# Editing a minibinder against RegX3

The target was the sensory transduction protein RegX3.

Target sequence: MRILIVEDDERVGAALEAFLARSGYATVRATDGAAALDLLGVDTEVVLLDLGLPDVDGIDLCRRIRGRSDVPIVIVTARNQVTERIKGLRAGADDFVVKPYDVHELLARIEAVTRRSRPMRAESEARVLLDDGEVQIDLVARQVLVGGGLIDLTRKEFDIVAVLARYPGVAVPKERLIREVWNTDWRGFGHSLEVHVGAIRKKTGERRLIETVRGVGYRLAGS

Starting binder: MSSSEKLFKALKRINNFQERIEKYFREKEETGEKDEELDLKFAERLDELNDELDERFFEVFSQ

Modelled complex:
């Protein structure tokens, strides 16, 4: 299964291919609408469609793709007017990303339409309380308090805790943590993850913030 | 150097380091040696390279 990238800019196209490959996706790139229709196949997992194509109107292309396939379509474009977004959605697009964008936002939207992401939490609290309030995780301030004392976590250590806090009661696989913290499928980050979890545990002392679920991954303790 | 050239240099740098960190942890498992300070140093360096890579991607996608 692969991502069909429809993008005529060589530098942007090459960067998208590199980013998505690092994120565990196979890709193929079309530089115009005719190539996009030729490359669209049963093995296409999602289409990333830039509307600024040289040969056809991108909205018309979106409509043509939808006419041939139920494949998820994410429009990526500099066109941010409400009318253009409505046209894209009516033509069959599943989501819309406006340039300039954070690559993490793009990845999250791809995951949402391809069933690779976990269900999103409903509008969640900015703070997560554990162990009868003895542990407080403040997602906005990016702070962890244990017994009222601030724990000095590095940025990456907090990122790990934050991912676990989004899935309370769930053992999060190591591969998922790596994907969400480092945006990669590369298993070599498994060692880095273990090292950081060890550092978090050392900093939280007798209060076990993170449980190891053998053969699965990690979970917030008391969640 | 263009943003694209910087991006692909950053990709090469992190890929090379990924091989080194895999070798390090493999050898550590074989010998049973423990060195928490060096473990953390490798992990932090990989994080730095990954952050640089994310910044290079952002630069390309912001043009």
């Amino acid at each position: 299964m692969r991502i069909l990238i429809v993008e005529d800019d060589e530098r942007v196209g090459a960067a998208l291919e590199a980013f998505l490959a690092r994120s565990g996706y196979a890709t193929v790139r079309a530089t115009d609408g005719a190539a996009a229709l030729d490359l669209l196949g049963v093995d296409t997992e999602v289409v990333l469609l830039d509307l600024g194509l040289p040969d056809v109107d991108g909205i018309d292309l979106c409509r043509r793709i939808r006419g041939r396939s139920d494949v998820p379509i994410v429009i990526v474009t500099a066109r941010n007017q409400v009318t253009e977004r409505i046209k894209g959605l009516r033509a069959g697009a599943d989501d819309f990303v406006v340039k300039p964008y954070d690559v993490h936002e793009l990845l999250a939207r791809i995951e949402a339409v391809t069933r690779r992401s976990r269900p999103m939490r409903a509008e969640s609290e900015a703070r997560v309380l554990l162990d009868d309030g003895e542990v407080q995780i403040d997602l906005v301030a990016r702070q962890v308090l244990v017994g009222g004392g601030l724990i000095d976590l590095t940025r990456k250590e907090f990122d790990i805790v934050a991912v676990l806090a989004r899935y309370p009661g769930v053992a999060v696989p190591k591969e998922r943590l790596i994907r969400e913290v480092w945006n990669t499928d590369w298993r070599g980050f498994g060692h880095s993850l273990e090292v950081h979890v060890g550092a978090i545990r050392k900093k939280t002392g007798e209060r076990r913030l993170i449980e190891t679920v053998r053969g699965v991954g990690y979970r917030l303790a008391g969640s | 150097m263009s943003s694209s050239e910087k991006l692909f240099k950053a990709l090469k740098r992190i890929n090379n380091f990924q091989e080194r960190i895999e070798k390090y942890f493999r050898e550590k498992e074989e010998t049973g040696e423990k060195d928490e300070e060096l473990d953390l140093k490798f992990a932090e360096r990989l994080d730095e390279l990954n952050d640089e890579l994310d910044e290079r991607f952002f630069e390309v996608f912001s043009q």

Every structure and binding outcome here came from computation, not measurement.

## Around the target's Ser192 and Trp186

The first step put valine in place of the binder's Ala43, which lay against the target's Ser192 and Val195. Predicted binding was equivalent to that of the starting design, which remained the current lead. The larger side chain found no new partner.

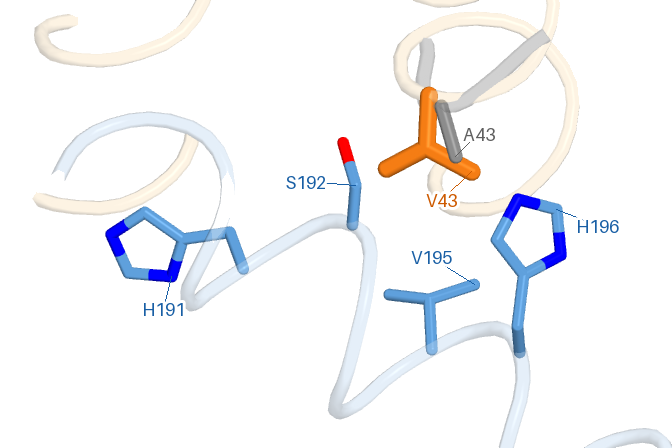
Valine (orange) in place of Ala43 (gray), with target residues Ser192, Val195 and His196 in blue. Only one of the repeated predictions is pictured each time, with dashes for its possible hydrogen bonds; only those that persist from model to model count as bonds in the text.

Next came leucine in place of Ile21, which touched the target's Trp186, and tyrosine in place of Asn50, which met its Arg22, Trp182 and Phe189. According to the prediction, this variant bound much like the current lead, and it was dropped. Both positions kept their partners, and Tyr50 added a hydrogen bond to target Thr184, perhaps offset by lost packing at Val195.

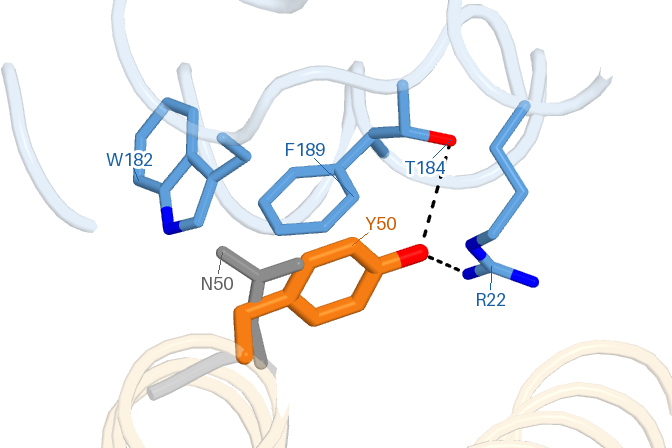
Tyrosine in place of Asn50, with target Arg22, Trp182, Thr184 and Phe189.

The third step combined phenylalanine in place of Ile21, beside target Trp186, with leucine in place of Phe61, which contacted the target's Val12, Ala15, Leu16, Tyr101 and Val103. The pair made predicted binding far better and was kept. Phe21 reached beyond Trp186 to the target's His191 and Ser192, while Leu61 retained Ala15, Leu16 and Tyr101. Broader packing at 21, an easier fit at 61, or both may have helped.

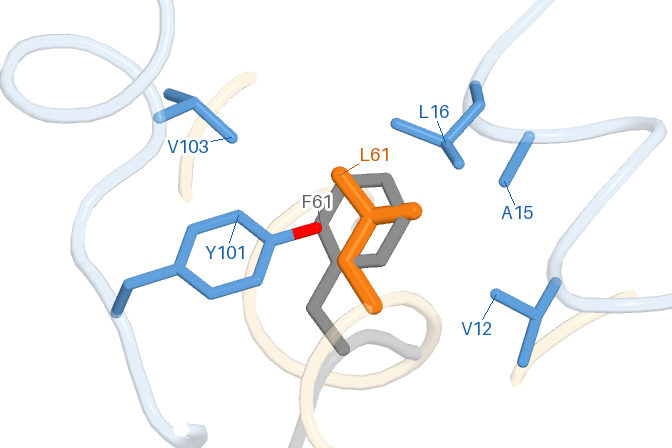
Leucine in place of Phe61, with target Ala15, Leu16, Tyr101 and Val103.

Valine was then tried again in place of Ala43, still against target Ser192 and Val195. With it, modelled binding was stronger than for the current lead, and the edit stayed. Val43 now also reached target His196. The preceding edits may have shifted how the binder sat, making a previously neutral side chain useful.

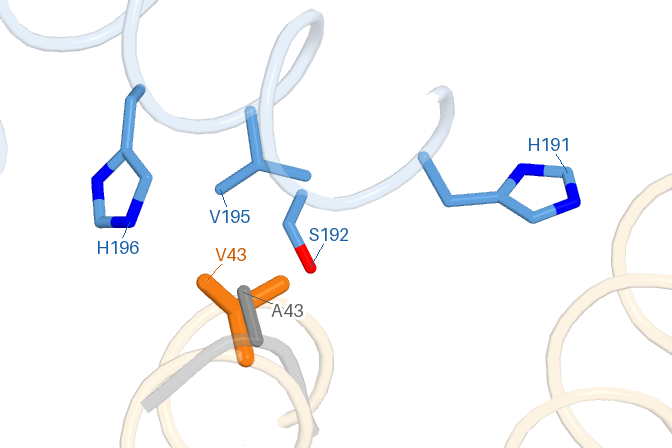
Valine in place of Ala43, with target His191, Ser192, Val195 and His196.

The fifth step put glutamine in place of Phe21 and histidine in place of Phe25. Both rings had rested on the target's His191, and Phe21 also on Trp186. The edits produced far looser predicted binding. His25 kept its partner, but Gln21 only grazed the surface, suggesting that this patch needed substantial nonpolar cover.

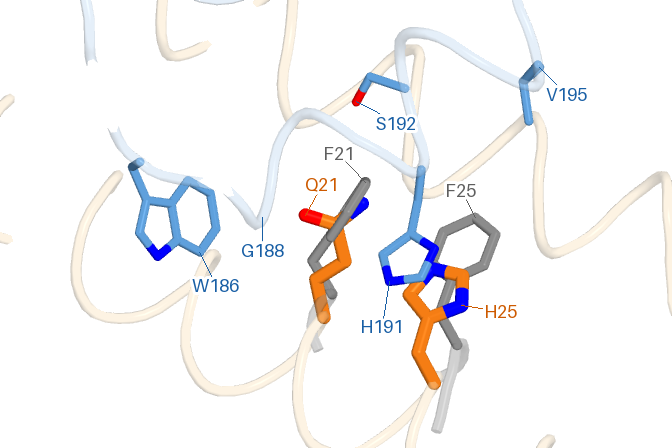
Glutamine and histidine in place of Phe21 and Phe25, with target Trp186 and His191.

## The target's Tyr101 loop and Trp182 region

Valine in place of Gln18, a neighbour of target Trp186, came with tryptophan in place of Leu61, which touched target Ala15, Leu16 and Tyr101. The variant was predicted to bind far worse than the current lead. Val18 still met Trp186, and Trp61 reached more target residues and hydrogen-bonded to Tyr101, but the binder's Gln63 lost its backbone bond to target Lys99. The bulky indole may have displaced the binder's tail.

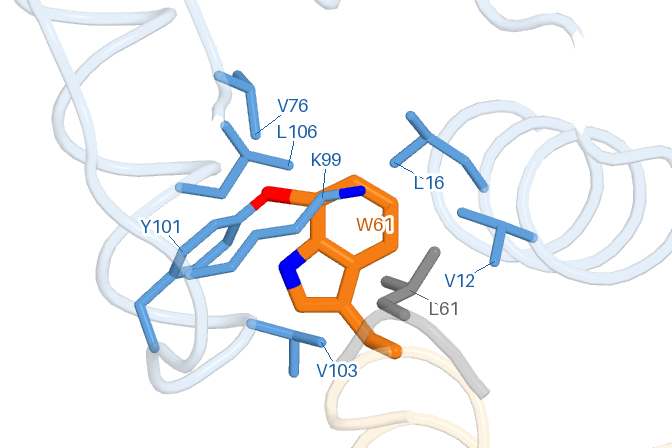
Tryptophan in place of Leu61, with target Val12, Leu16, Val76, Lys99 and Tyr101.

The seventh step put tyrosine in place of Phe21, on target Trp186 and His191, and phenylalanine in place of Leu61, beside target Tyr101. These made predicted binding worse. Tyr21 gained hydrogen bonds to the target's Gly188 and Ser192, and Phe61 reached Val103, but contacts with its Lys99 and Pro100 disappeared. Stripping water from the hydroxyl or disturbing the fit along the loop could have outweighed the gains.

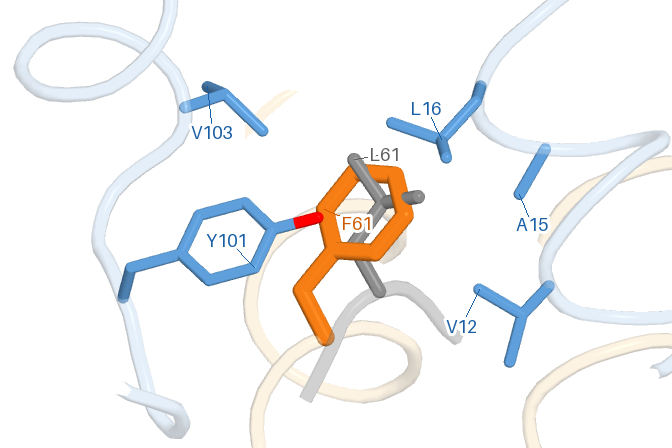
Phenylalanine in place of Leu61, with target Ala15, Leu16, Tyr101 and Val103.

Then came tyrosine in place of Ile14, which skimmed target Arg22, and serine in place of Phe58, which lay on target Pro100 and Tyr101. With both, computed binding was stronger, and this became the current lead. Tyr14 packed against Arg22, while Ser58 and the binder's Ser62 hydrogen-bonded to the target backbone at Val103 and Tyr101, respectively. A small hydroxyl side chain plausibly suited that exposed backbone, though neither edit was tested alone.

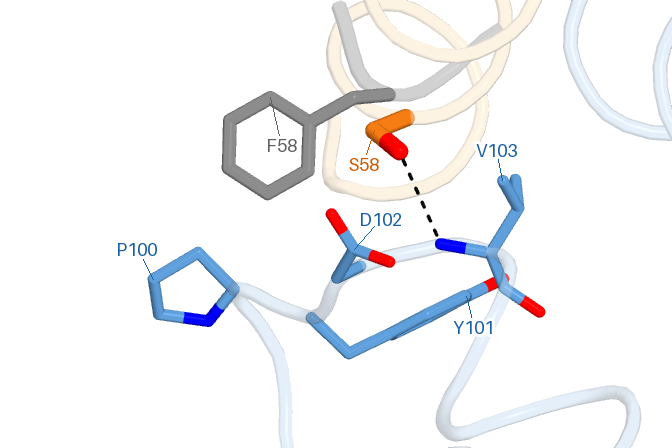
Serine in place of Phe58, with target Pro100, Tyr101, Asp102 and Val103.

The ninth step put alanine in place of Leu7, which brushed target Ala15, and serine in place of Asp47, which touched target Lys156 and hydrogen-bonded to Trp182 and His196. The pair produced far looser modelled binding. Ala7 had no lasting contact, and Ser47 kept only the Trp182 bond. Losing a carboxylate that linked several polar partners seemed the likelier cause.

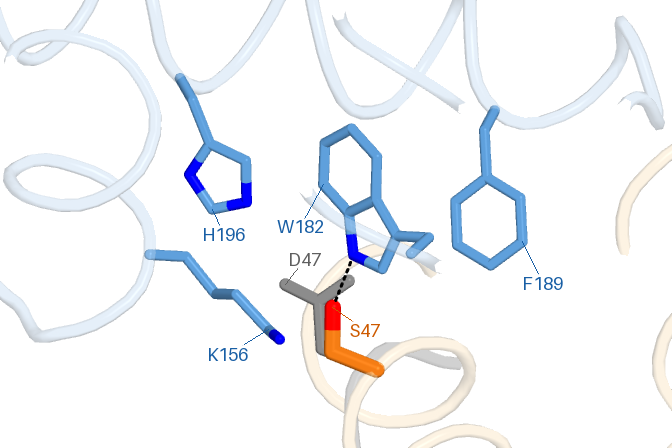
Serine in place of Asp47, with target Lys156, Trp182 and His196.

## Along the target's Ala15 helix and nearby loop

Glutamate in place of Asp39, which scarcely reached target Val195, accompanied phenylalanine in place of Leu61, on target Ala15, Leu16 and Tyr101. According to the prediction, the variant bound worse than the current lead. Glu39 settled against Val195 and Phe61 added target Val103, but the binder's Tyr14, Asp54 and Phe57 each lost packing. Again, a ring at 61 may have unsettled other contacts.

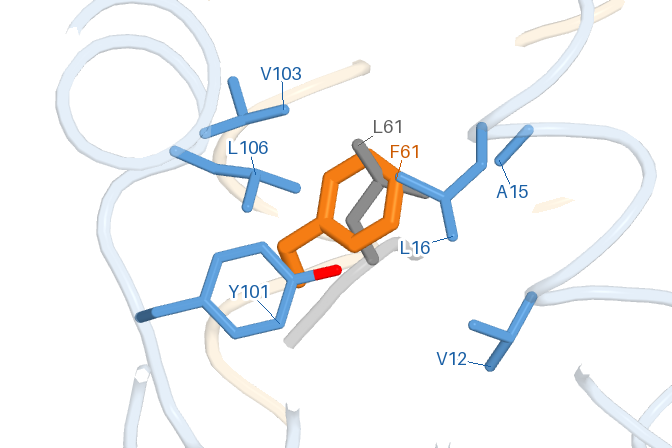
Phenylalanine in place of Leu61, with target Leu16, Tyr101, Val103 and Leu106.

The eleventh step put tryptophan in place of Phe57, which covered the target's Ala15, Ala18, Phe19 and Arg22. This alone made predicted binding worse. Trp57 kept those partners and hydrogen-bonded to the Ala15 backbone, but the binder's Tyr14 lost Arg22 and its Asp51 lost a salt bridge to target Arg155. The larger ring probably required some rearrangement.

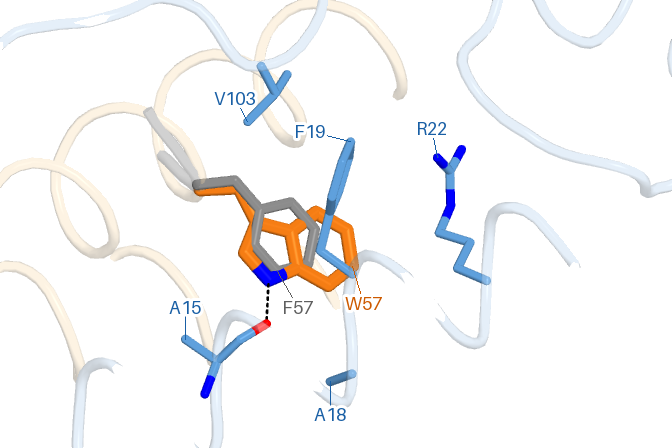
Tryptophan in place of Phe57, with target Ala15, Ala18, Phe19 and Arg22.

Next were phenylalanine in place of Leu7, lightly touching target Ala15, and glutamate in place of Ser58, bonded to the target's Val103 backbone. With these, expected binding was weaker than for the current lead. Phe7 gained target Ala18 and Phe19 while the binder's Phe57 lost packing. Glu58 kept the backbone bond but approached target Asp102, so charge repulsion and competition between rings were both plausible causes.

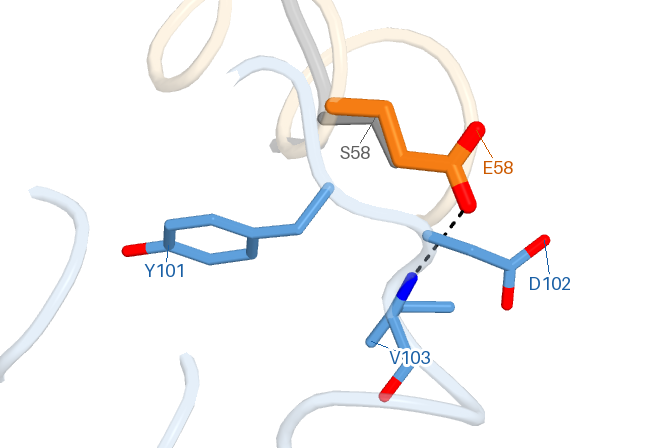
Glutamate in place of Ser58, with target Tyr101, Asp102 and Val103.

The thirteenth step put methionine in place of Leu61, against target Ala15, Leu16 and Tyr101. It produced equivalent predicted binding, so leucine stayed. Met61 held those contacts and added target Phe19, suggesting that a flexible aliphatic chain also fitted here.

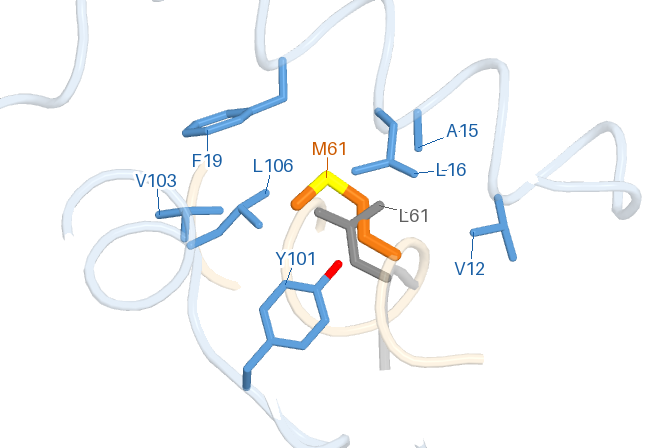
Methionine in place of Leu61, with target Ala15, Leu16, Phe19 and Tyr101.

## The target's Val195 helix and Pro100

Alanine in place of Phe25, on target His191, was paired with serine in place of Val43, on target Ser192, Val195 and His196. The variant was predicted to bind far worse than the current lead. Ala25 no longer held the target and Ser43 retained only Ser192, so the pair probably removed too much packing along this helix.

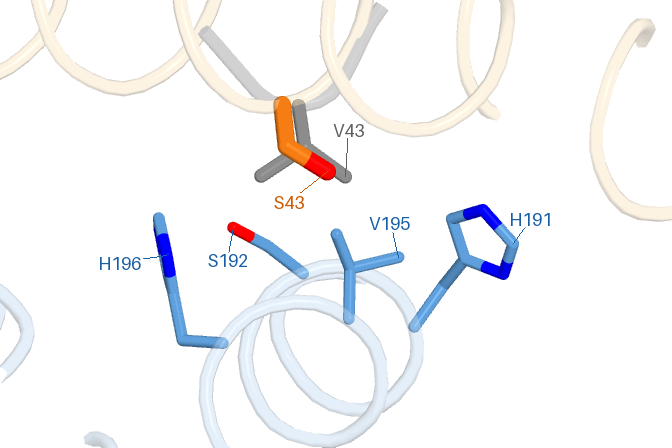
Serine in place of Val43, with target Ser192, Val195 and His196.

The fifteenth step put methionine in place of Leu40, which grazed target Val195, and asparagine in place of Ser62, which met target Pro100 and the Tyr101 backbone. These made no clear difference to predicted binding and were not kept. Asn62 reproduced serine's contacts, and Met40 packed against Val195 without evident benefit.

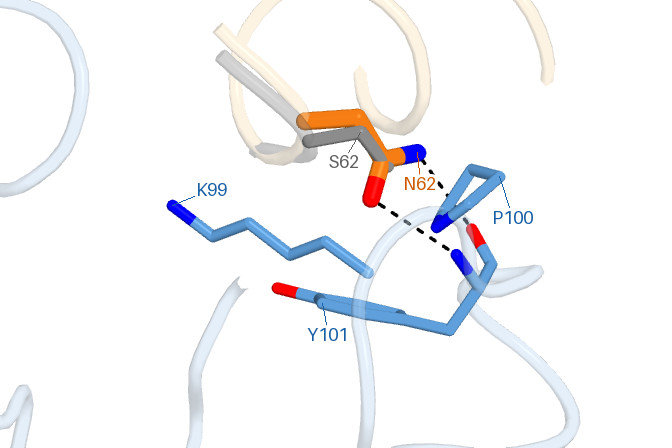
Asparagine in place of Ser62, with target Lys99, Pro100 and Tyr101.

## The whole interface

The best design came from the eighth step, carried Tyr14, Phe21, Val43, Ser58 and Leu61, and was predicted to bind far better than the start.

Final binder: MSSSEKLFKALKRYNNFQERFEKYFREKEETGEKDEELDLKFVERLDELNDELDERFSEVLSQ

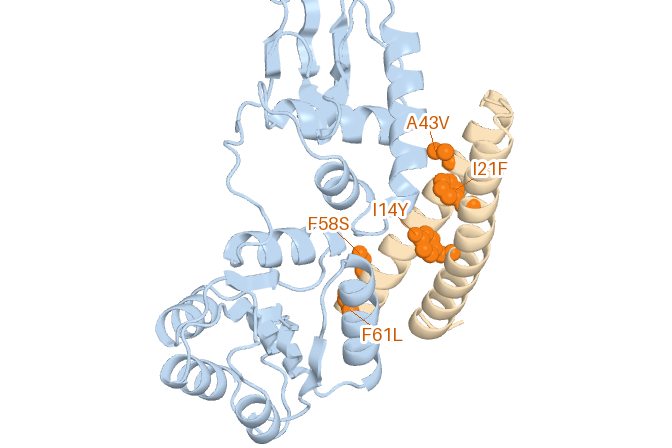
The final complex, with the target pale blue, the binder pale orange and changed side chains as orange spheres.

The predictions favored phenylalanines at binder positions 21 and 25 over the target's Trp186 and His191 patch, with valine at 43 reaching His196. They favored keeping the binder's Asp47 among target Lys156, Trp182 and His196, while its Glu36 and Asp51, never edited, supplied salt bridges. At the other end they favored phenylalanine at 57, leucine or methionine at 61, and small neutral polar residues at 58 and 62 against the target backbone. Tyrosine at 14 added packing on target Arg22.

Though mostly from paired edits, the predictions argued against rings at 61, tryptophan at 57, polar groups at 21, negative charge beside target Asp102, and trimming the side chains at 25, 43 or 47. They did not reward extra contacts that came at the expense of existing ones.